The target is an FHA domain-containing protein from Mollusca, possibly just one domain of it.

Target sequence: MLFMGREECDIVVKSQTVDKRHAVITFDHYLDKFKIKDLSTVNGTYVNDARIHDQEYVALDHMDSLRLGYDILFEIIHTIQEWMS

Starting nanobody, numbered sequentially along the chain: QVQLVESGGGLVQPGGSLRLSCAASGFTFSKSQMNWYRQVPGQGLEWVTSISSRGRTLYADSVKGRFTVSRDNPKSTVSLQMNSLKPEDTGVYYCMAKEIGKIIEEHWGQGTQVTVSS

In silico complex, binder last:
């Protein structure tokens, strides 16, 4: 489980548009995929520029882009794998 | 130390073109995501475009088809070609570098003024 947010998270995003605890990434062993959930944030969490529903897990694919508020991260699966190594 | 220096701004008539450049130093440019933001008078900071370390690009809807972002990793530069400029494109354009790690750091340039007016 990787928490993402402006402070005191596993992945720290130093941006004023990002909540202190903004999103969480987990691995679903049944689907063999990473999934992301928004933690009821002010500015939202977006997968491929589409806002996901809060508190609902959305599966991530290899080439997906992630946005927390106004902070864009390309190729999120590749980035997660780099964070875990 | 990290430095980002924007250049290429100026005054241009509607329909004209400008090319902005951002020279970077003090960090691993080839592994960084590069971004252009603008501060439009009377509005807050607006995202314009981003380019990944691998060259994948994204554009705000307001600039798609008119602006092209590119990077030159050997020269540690990112460029923004702005065509078909409109008065609403007026603002201060900032280059921002995002170093991707467990702590995602943002480095900002000083900005360059773009004015689109008759």
């Amino acid at each position: 489980m990787l928490f993402m947010g402006r402070e005191e998270c596993d992945i720290v995003v130093k941006s004023q548009t990002v909540d202190k605890r903004h999103a969480v990434i987990t691995f679903d062993h049944y689907l063999d995929k990473f999934k992301i959930k928004d933690l009821s944030t002010v500015n939202g969490t977006y997968v491929n520029d589409a806002r996901i529903h809060d508190q609902e897990y959305v599966a991530l694919d290899h080439m997906d882009s992630l946005r927390l508020g106004y902070d864009i991260l390309f190729e999120i699966i590749h980035t997660i794998q780099e964070w875990m190594s | 130390q990290v430095q980002l220096v924007e250049s290429g701004g100026g005054l241009v008539q509607p329909g004209g073109s400008l090319r902005l450049s951002c020279a970077a130093s003090g960090f691993t440019f080839s592994k960084s995501q590069m971004n252009w933001y603008r501060q439009v008078p009377g509005q807050g900071l607006e995202w314009v475009t981003s380019i990944s370390s691998r060259g994948r690009t994204l554009y705000a809807d307001s600039v798609k088809g008119r602006f092209t972002v590119s990077r030159d990793n050997p020269k540690s530069t990112v460029s923004l070609q702005m065509n078909s400029l409109k008065p609403e494109d007026t603002g201060v354009y900032y280059c921002m570098a995002k170093e991707i790690g467990k702590i995602i750091e943002e480095h900002w340039g000083q900005g360059t003024q773009v004015t689109v007016s008759s």

All structures and binding effects here are computed rather than measured, so they may be mistaken.

## Step 1: L58→Y

The first mutation is L58→Y, in the binder's CDR2 loop, where the leucine rests against the target's F74. With it, the binder is predicted to bind more avidly, and the variant becomes the working design.

Y58 keeps the F74 contact and adds a hydrogen bond to the target's E75. Nearby, the binder's W47 gains contact with F74, while S52 and R56 lose it. An aromatic ring with a polar tip probably suits this mix of greasy and charged surface.

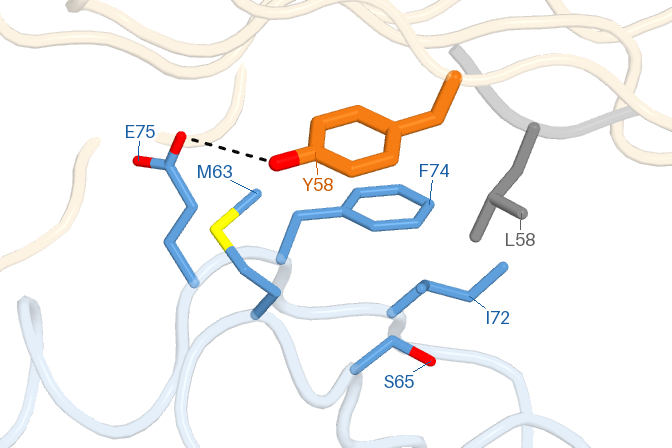
L58→Y, with the old side chain in gray, the new one in orange, and target residues including M63, F74 and E75 in blue. The close-ups each come from a single predicted structure, whose polar contacts are dashed; a bond that most other predictions lack is treated as absent in the text.

## Step 2: I104→Y

In CDR3, the binder's I104 lies against the target's I11, V13, L73 and W83, while its backbone pairs with V12 and K14. With I104→Y, the modelled binder holds the target less firmly, so isoleucine stays.

The variant has no reliable predicted pose. The larger ring may be hard to accommodate with the rest of the binder as it stands.

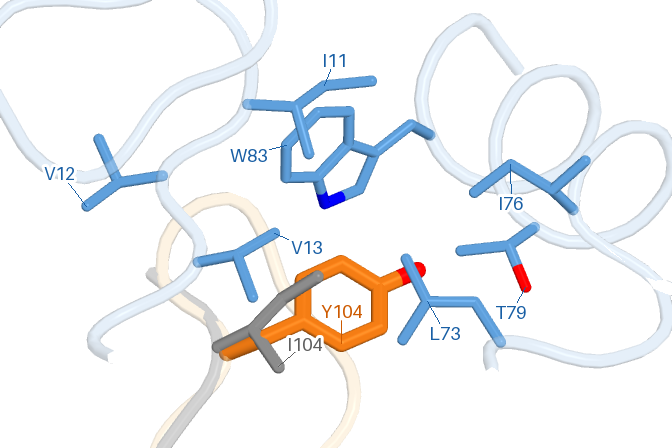
I104→Y among the target's I11, V13, L73 and W83.

## Step 3: S52→T

S52→T adds a methyl group to a CDR2 serine that hydrogen-bonds to the target's E75. In the predictions, the mutation appears roughly neutral, and it is not carried forward.

T52 leans on E75 instead of bonding to it, and the binder's Y58 also loses its bond to E75. That suggests these hydrogen bonds are dispensable.

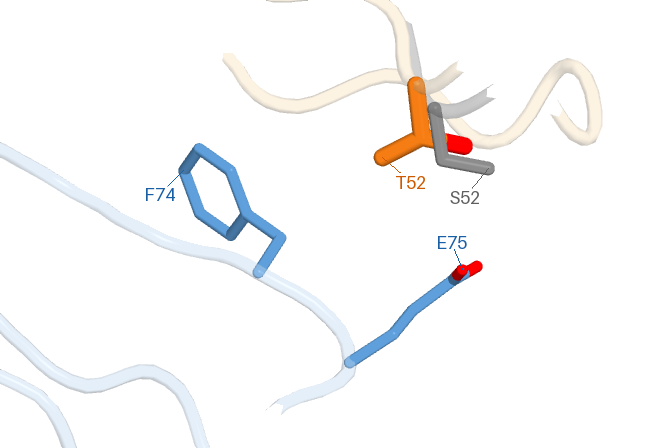
S52→T beside the target's F74 and E75.

## Step 4: R54→Y

The binder's R54, also in CDR2, sits against H78 in a helix of the target. With R54→Y, the binder is expected to bind less avidly, and the working design keeps its arginine.

No trustworthy pose shows where the tyrosine goes. Losing a positive charge near the target's E75 may be a cost in this setting, though that is a guess.

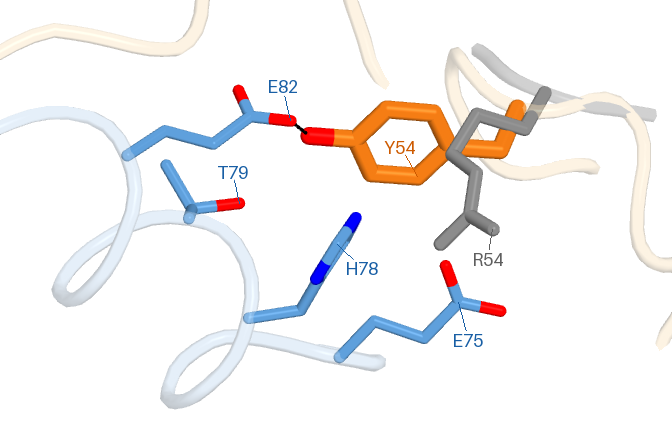
R54→Y near the target's E75, H78, T79 and E82.

## Step 5: Q33→L, Y58→I, I100→W and I103→D

This step reaches into every CDR. Q33→L replaces a CDR1 glutamine that bonds to the target's backbone at I72 and F74, and Y58→I removes the ring beside F74 and E75. In CDR3, I100→W and I103→D replace isoleucines that touch the target's L73 and K14, respectively. The computed grip is far weaker, and the whole set is dropped.

The variant cannot be placed with any certainty. Leucine cannot make glutamine's side-chain hydrogen bonds, but the loss cannot be assigned to any one mutation.

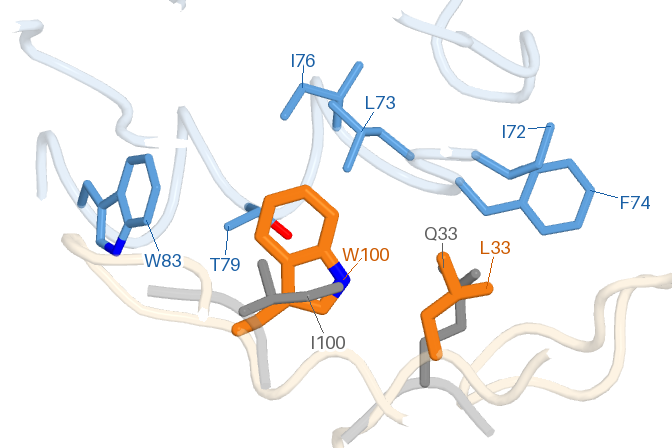
I100→W and Q33→L, with target residues including I72, L73, F74 and W83.

## Step 6: Y58→I

Y58→I now comes alone, replacing the binder tyrosine that touches the target's F74 and bonds to E75. It appears to compromise predicted binding, so Y58 stays.

There is no dependable pose to inspect, but tyrosine has now outperformed both leucine and isoleucine here. Greasiness alone seems less useful than a flat ring with a hydroxyl.

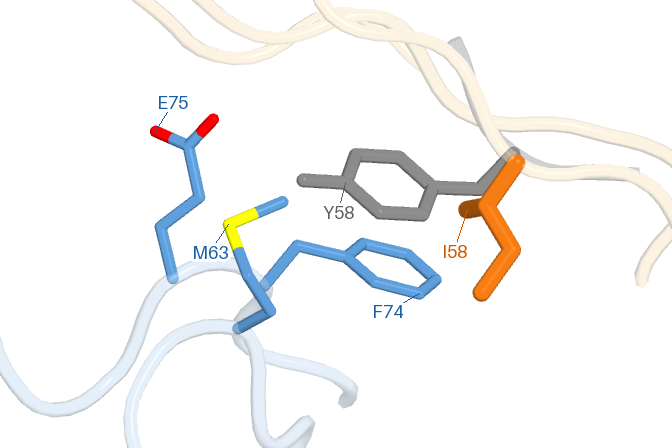
Y58→I laid onto the earlier design's pose, beside the target's M63, F74 and E75.

## Step 7: S50→F

The binder's S50 is a small CDR2 residue tucked against the target's F74. With S50→F, the prediction is for less avid binding, and serine is retained.

No convincing arrangement of the complex emerges. Pairing two phenylalanines can be favorable, but serine already reaches F74, so there may be no room for a ring.

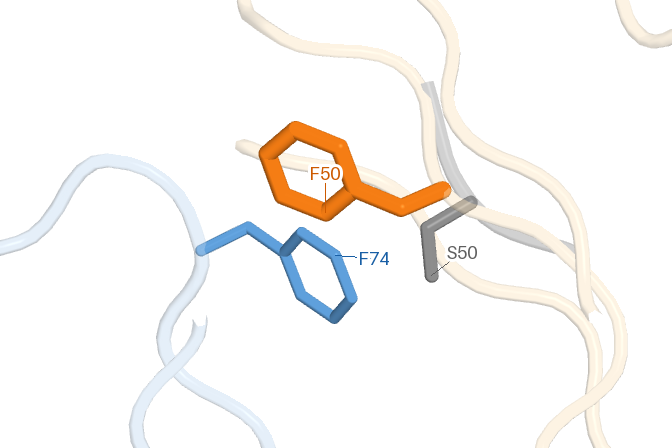
S50→F next to the target's F74.

## Step 8: S52→F and I104→L

S52→F puts a ring in place of the binder hydroxyl that bonds to the target's E75. I104→L reshapes the side chain that meets the target's I11, V13, L73 and W83. With both, the modelled binder holds on far less firmly, and neither is kept.

The pose is too uncertain to read. Crowding in CDR2 and a poorer fit in CDR3 are both plausible, and this step cannot separate them.

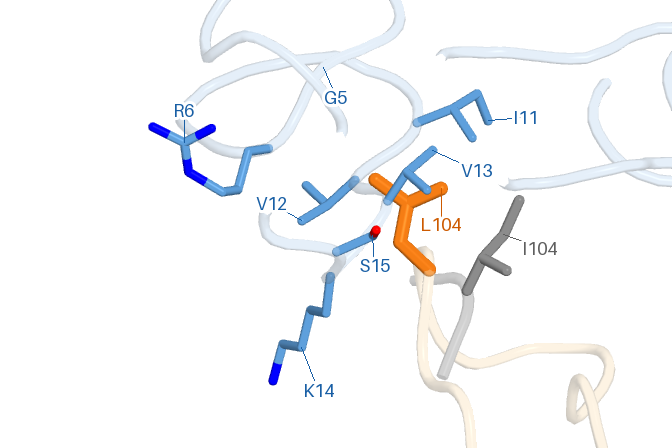
I104→L laid onto the earlier design's pose, with target residues including I11, V12, V13 and K14.

## Step 9: S52→T, R54→Y, K98→Y and K102→R

In CDR2, S52→T and R54→Y change the residues contacting the target's E75 and H78. In CDR3, K98→Y replaces a lysine that forms a salt bridge with the target's D71 and touches L73. K102→R replaces one that lies on the target's I11 and W83 and pairs its backbone with V12. Together they appear to boost predicted binding, and all four enter the working design.

T52 only grazes F74, Y54 rests on E75, and Y98 bonds to the backbone of I72 while still touching L73. R102 preserves the backbone pairing with V12. Alone, S52→T is neutral and R54→Y unfavorable, so the gain probably comes from the CDR3 mutations or from the combination.

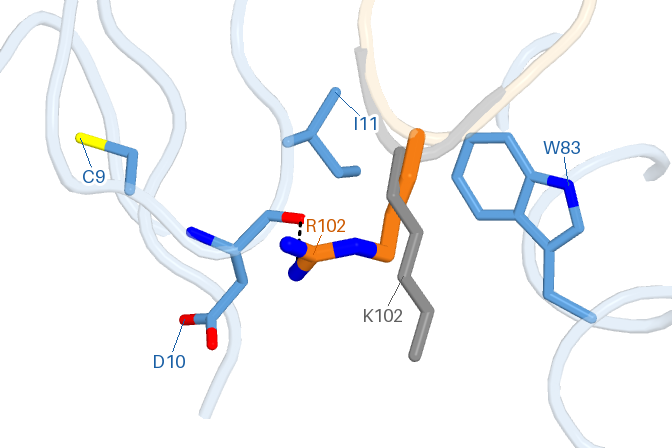
K102→R near the target's C9, D10, I11 and W83.

## Step 10: Y98→L and I104→Y

Y98→L removes the binder tyrosine that meets the target's I72 and L73, while I104→Y enlarges a side chain now touching V13 and L73. With this pair, the binder is predicted to bind more avidly, and both are carried forward.

L98 only brushes the target's D71, I72 and L73. Y104 keeps the backbone pairing with V12 and K14 and spreads across I11, V13, L73, I76 and W83. Fuller coverage of that hydrophobic patch is a likely benefit. The same mutation is unfavorable in step 2, so its value seems to depend on the surrounding binder residues.

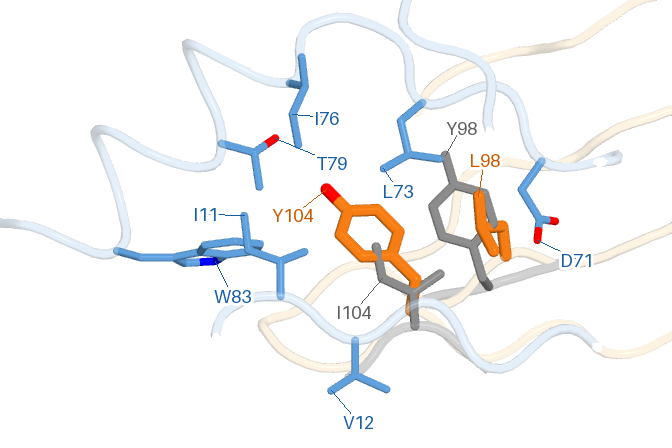
I104→Y and Y98→L, with target residues including I11, D71, L73, I76 and W83.

## Step 11: I103→V

I103→V trims a carbon from a CDR3 side chain lying along the target's V12 and K14. The modelled binder holds the target about as firmly as before, and the working design keeps I103.

Valine touches the same residues, which suggests the extra carbon contributes little.

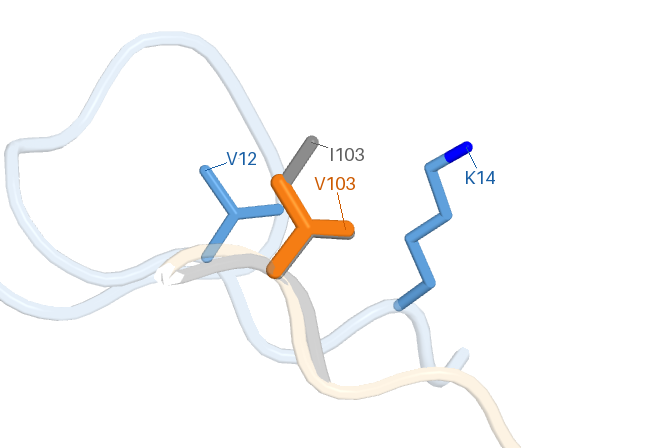
I103→V against the target's V12 and K14.

## Step 12: R102→K

The binder's R102 rests on the target's W83 and bonds to V12 through its backbone. R102→K restores the original lysine, keeping the positive charge. In the predictions, this appears to compromise binding severely, so arginine stays.

Lysine has the same partners, and the contacts do not explain so large a drop. Arginine's flat, charged end may suit the tryptophan ring better. Whatever the cause, this single swap shows that the predictions strongly prefer R102 in this design.

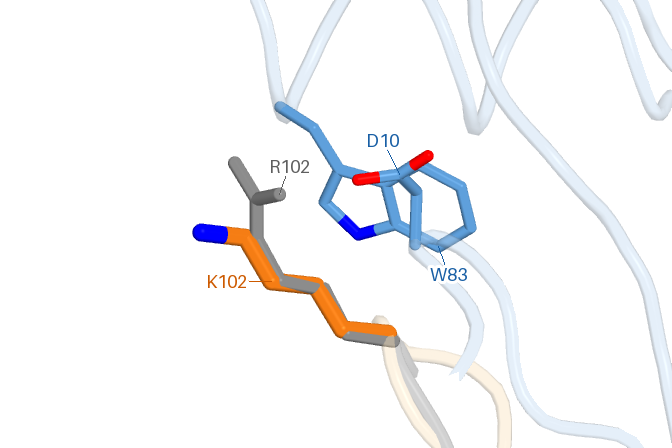
R102→K beside the target's D10 and W83.

## Step 13: L98→Y

L98→Y returns tyrosine to a CDR3 position where leucine makes only glancing contact with the target's D71, I72 and L73. The binder is expected to bind more avidly, and this becomes the working design.

Y98 presses against D71 and L73 and hydrogen-bonds to D71, so its reach and hydroxyl probably both help. The binder's T52 and S53 also pick up contacts with the target's E75. This design differs from that of step 9 only by Y104, which points to I104→Y as the useful half of step 10.

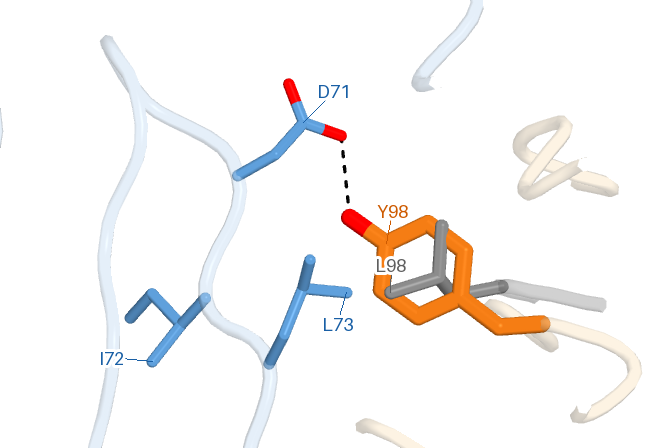
L98→Y with the target's D71, I72 and L73.

## Step 14: T52→N and Y98→T

T52→N changes the CDR2 residue resting on the target's E75, and Y98→T shortens the CDR3 side chain that engages D71 and L73. With both, the computed hold is far less firm, and the pair is discarded.

The new contacts are unknown because the pose is unreliable. Threonine probably cannot span the gap that tyrosine fills, though asparagine may share the blame.

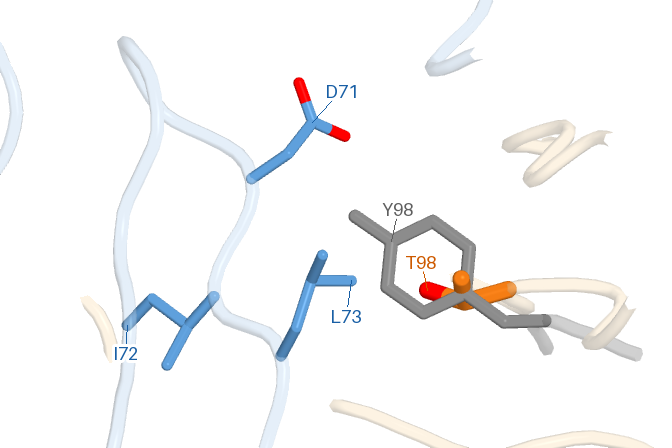
Y98→T with the target's D71, I72 and L73.

## Step 15: E106→H

The binder's E106, in CDR3, sits close to the target's D71, putting negative charges side by side. E106→H removes that pairing. The mutation appears to compromise predicted binding heavily, and glutamate stays.

H106 hydrogen-bonds to D71, and the binder's E105 gains a salt bridge with the target's K14. Both look favorable, so the contacts do not account for the result.

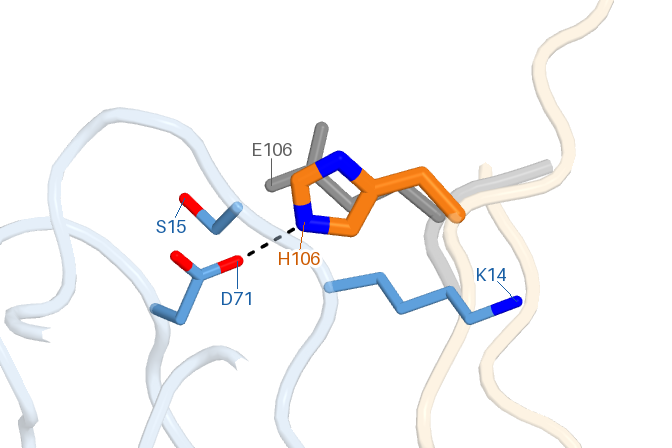
E106→H near the target's K14, S15 and D71.

## Step 16: E106→T

E106→T replaces the same binder glutamate near the target's D71 with a small, neutral residue. The binder is predicted to bind far less avidly, leaving the working design unchanged.

T106 just skims the target's K14, and the binder's E105 again forms its salt bridge. Since both replacements fare badly, glutamate may contribute something the contacts miss, perhaps through loop shape or overall charge.

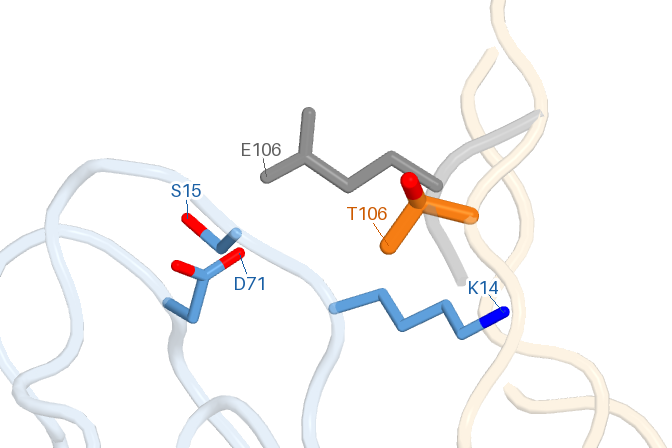
E106→T near the target's K14, S15 and D71.

## What the target wants

The best design overall is the one from step 13, carrying S52→T, R54→Y, L58→Y, K98→Y, K102→R and I104→Y. It is predicted to bind far better than the starting nanobody, and its interface is modelled with confidence.

Final sequence: QVQLVESGGGLVQPGGSLRLSCAASGFTFSKSQMNWYRQVPGQGLEWVTSITSYGRTYYADSVKGRFTVSRDNPKSTVSLQMNSLKPEDTGVYYCMAYEIGRIYEEHWGQGTQVTVSS

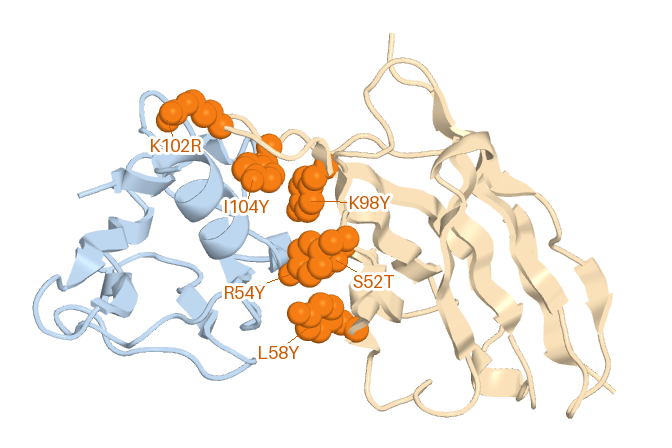
The whole final complex, with the target in pale blue, the binder in pale orange and the side chains that differ from the start as orange spheres.

The predictions favor a binder that engages two stretches of the target. Along the target's I11 to K14, CDR3 pairs backbone to backbone through positions 102 and 104. Arginine is strongly preferred over lysine at 102, beside the target's W83, while isoleucine and valine both serve at 103. Tyrosine at 104 covers the target's I11, V13, L73 and I76, but is favored only in the design that already has the later changes around it.

Along the target's D71 to E75, the predictions favor tyrosines that combine packing with a hydrogen bond. The binder's Y98 meets D71 and L73, and its Y58 lies on F74, bonding in the final model to the backbone of the target's M63. The binder's Q33 bonds to the backbone of this stretch, and small residues fit close by: serine at 50, and serine or threonine at 52. Its Y54 touches the target's E75 and H78 but shows no benefit on its own.

The predictions argue against a bulky ring at binder position 50, leucine or isoleucine at 58, and histidine or threonine in place of E106, however awkward that glutamate's charge looks beside the target's D71.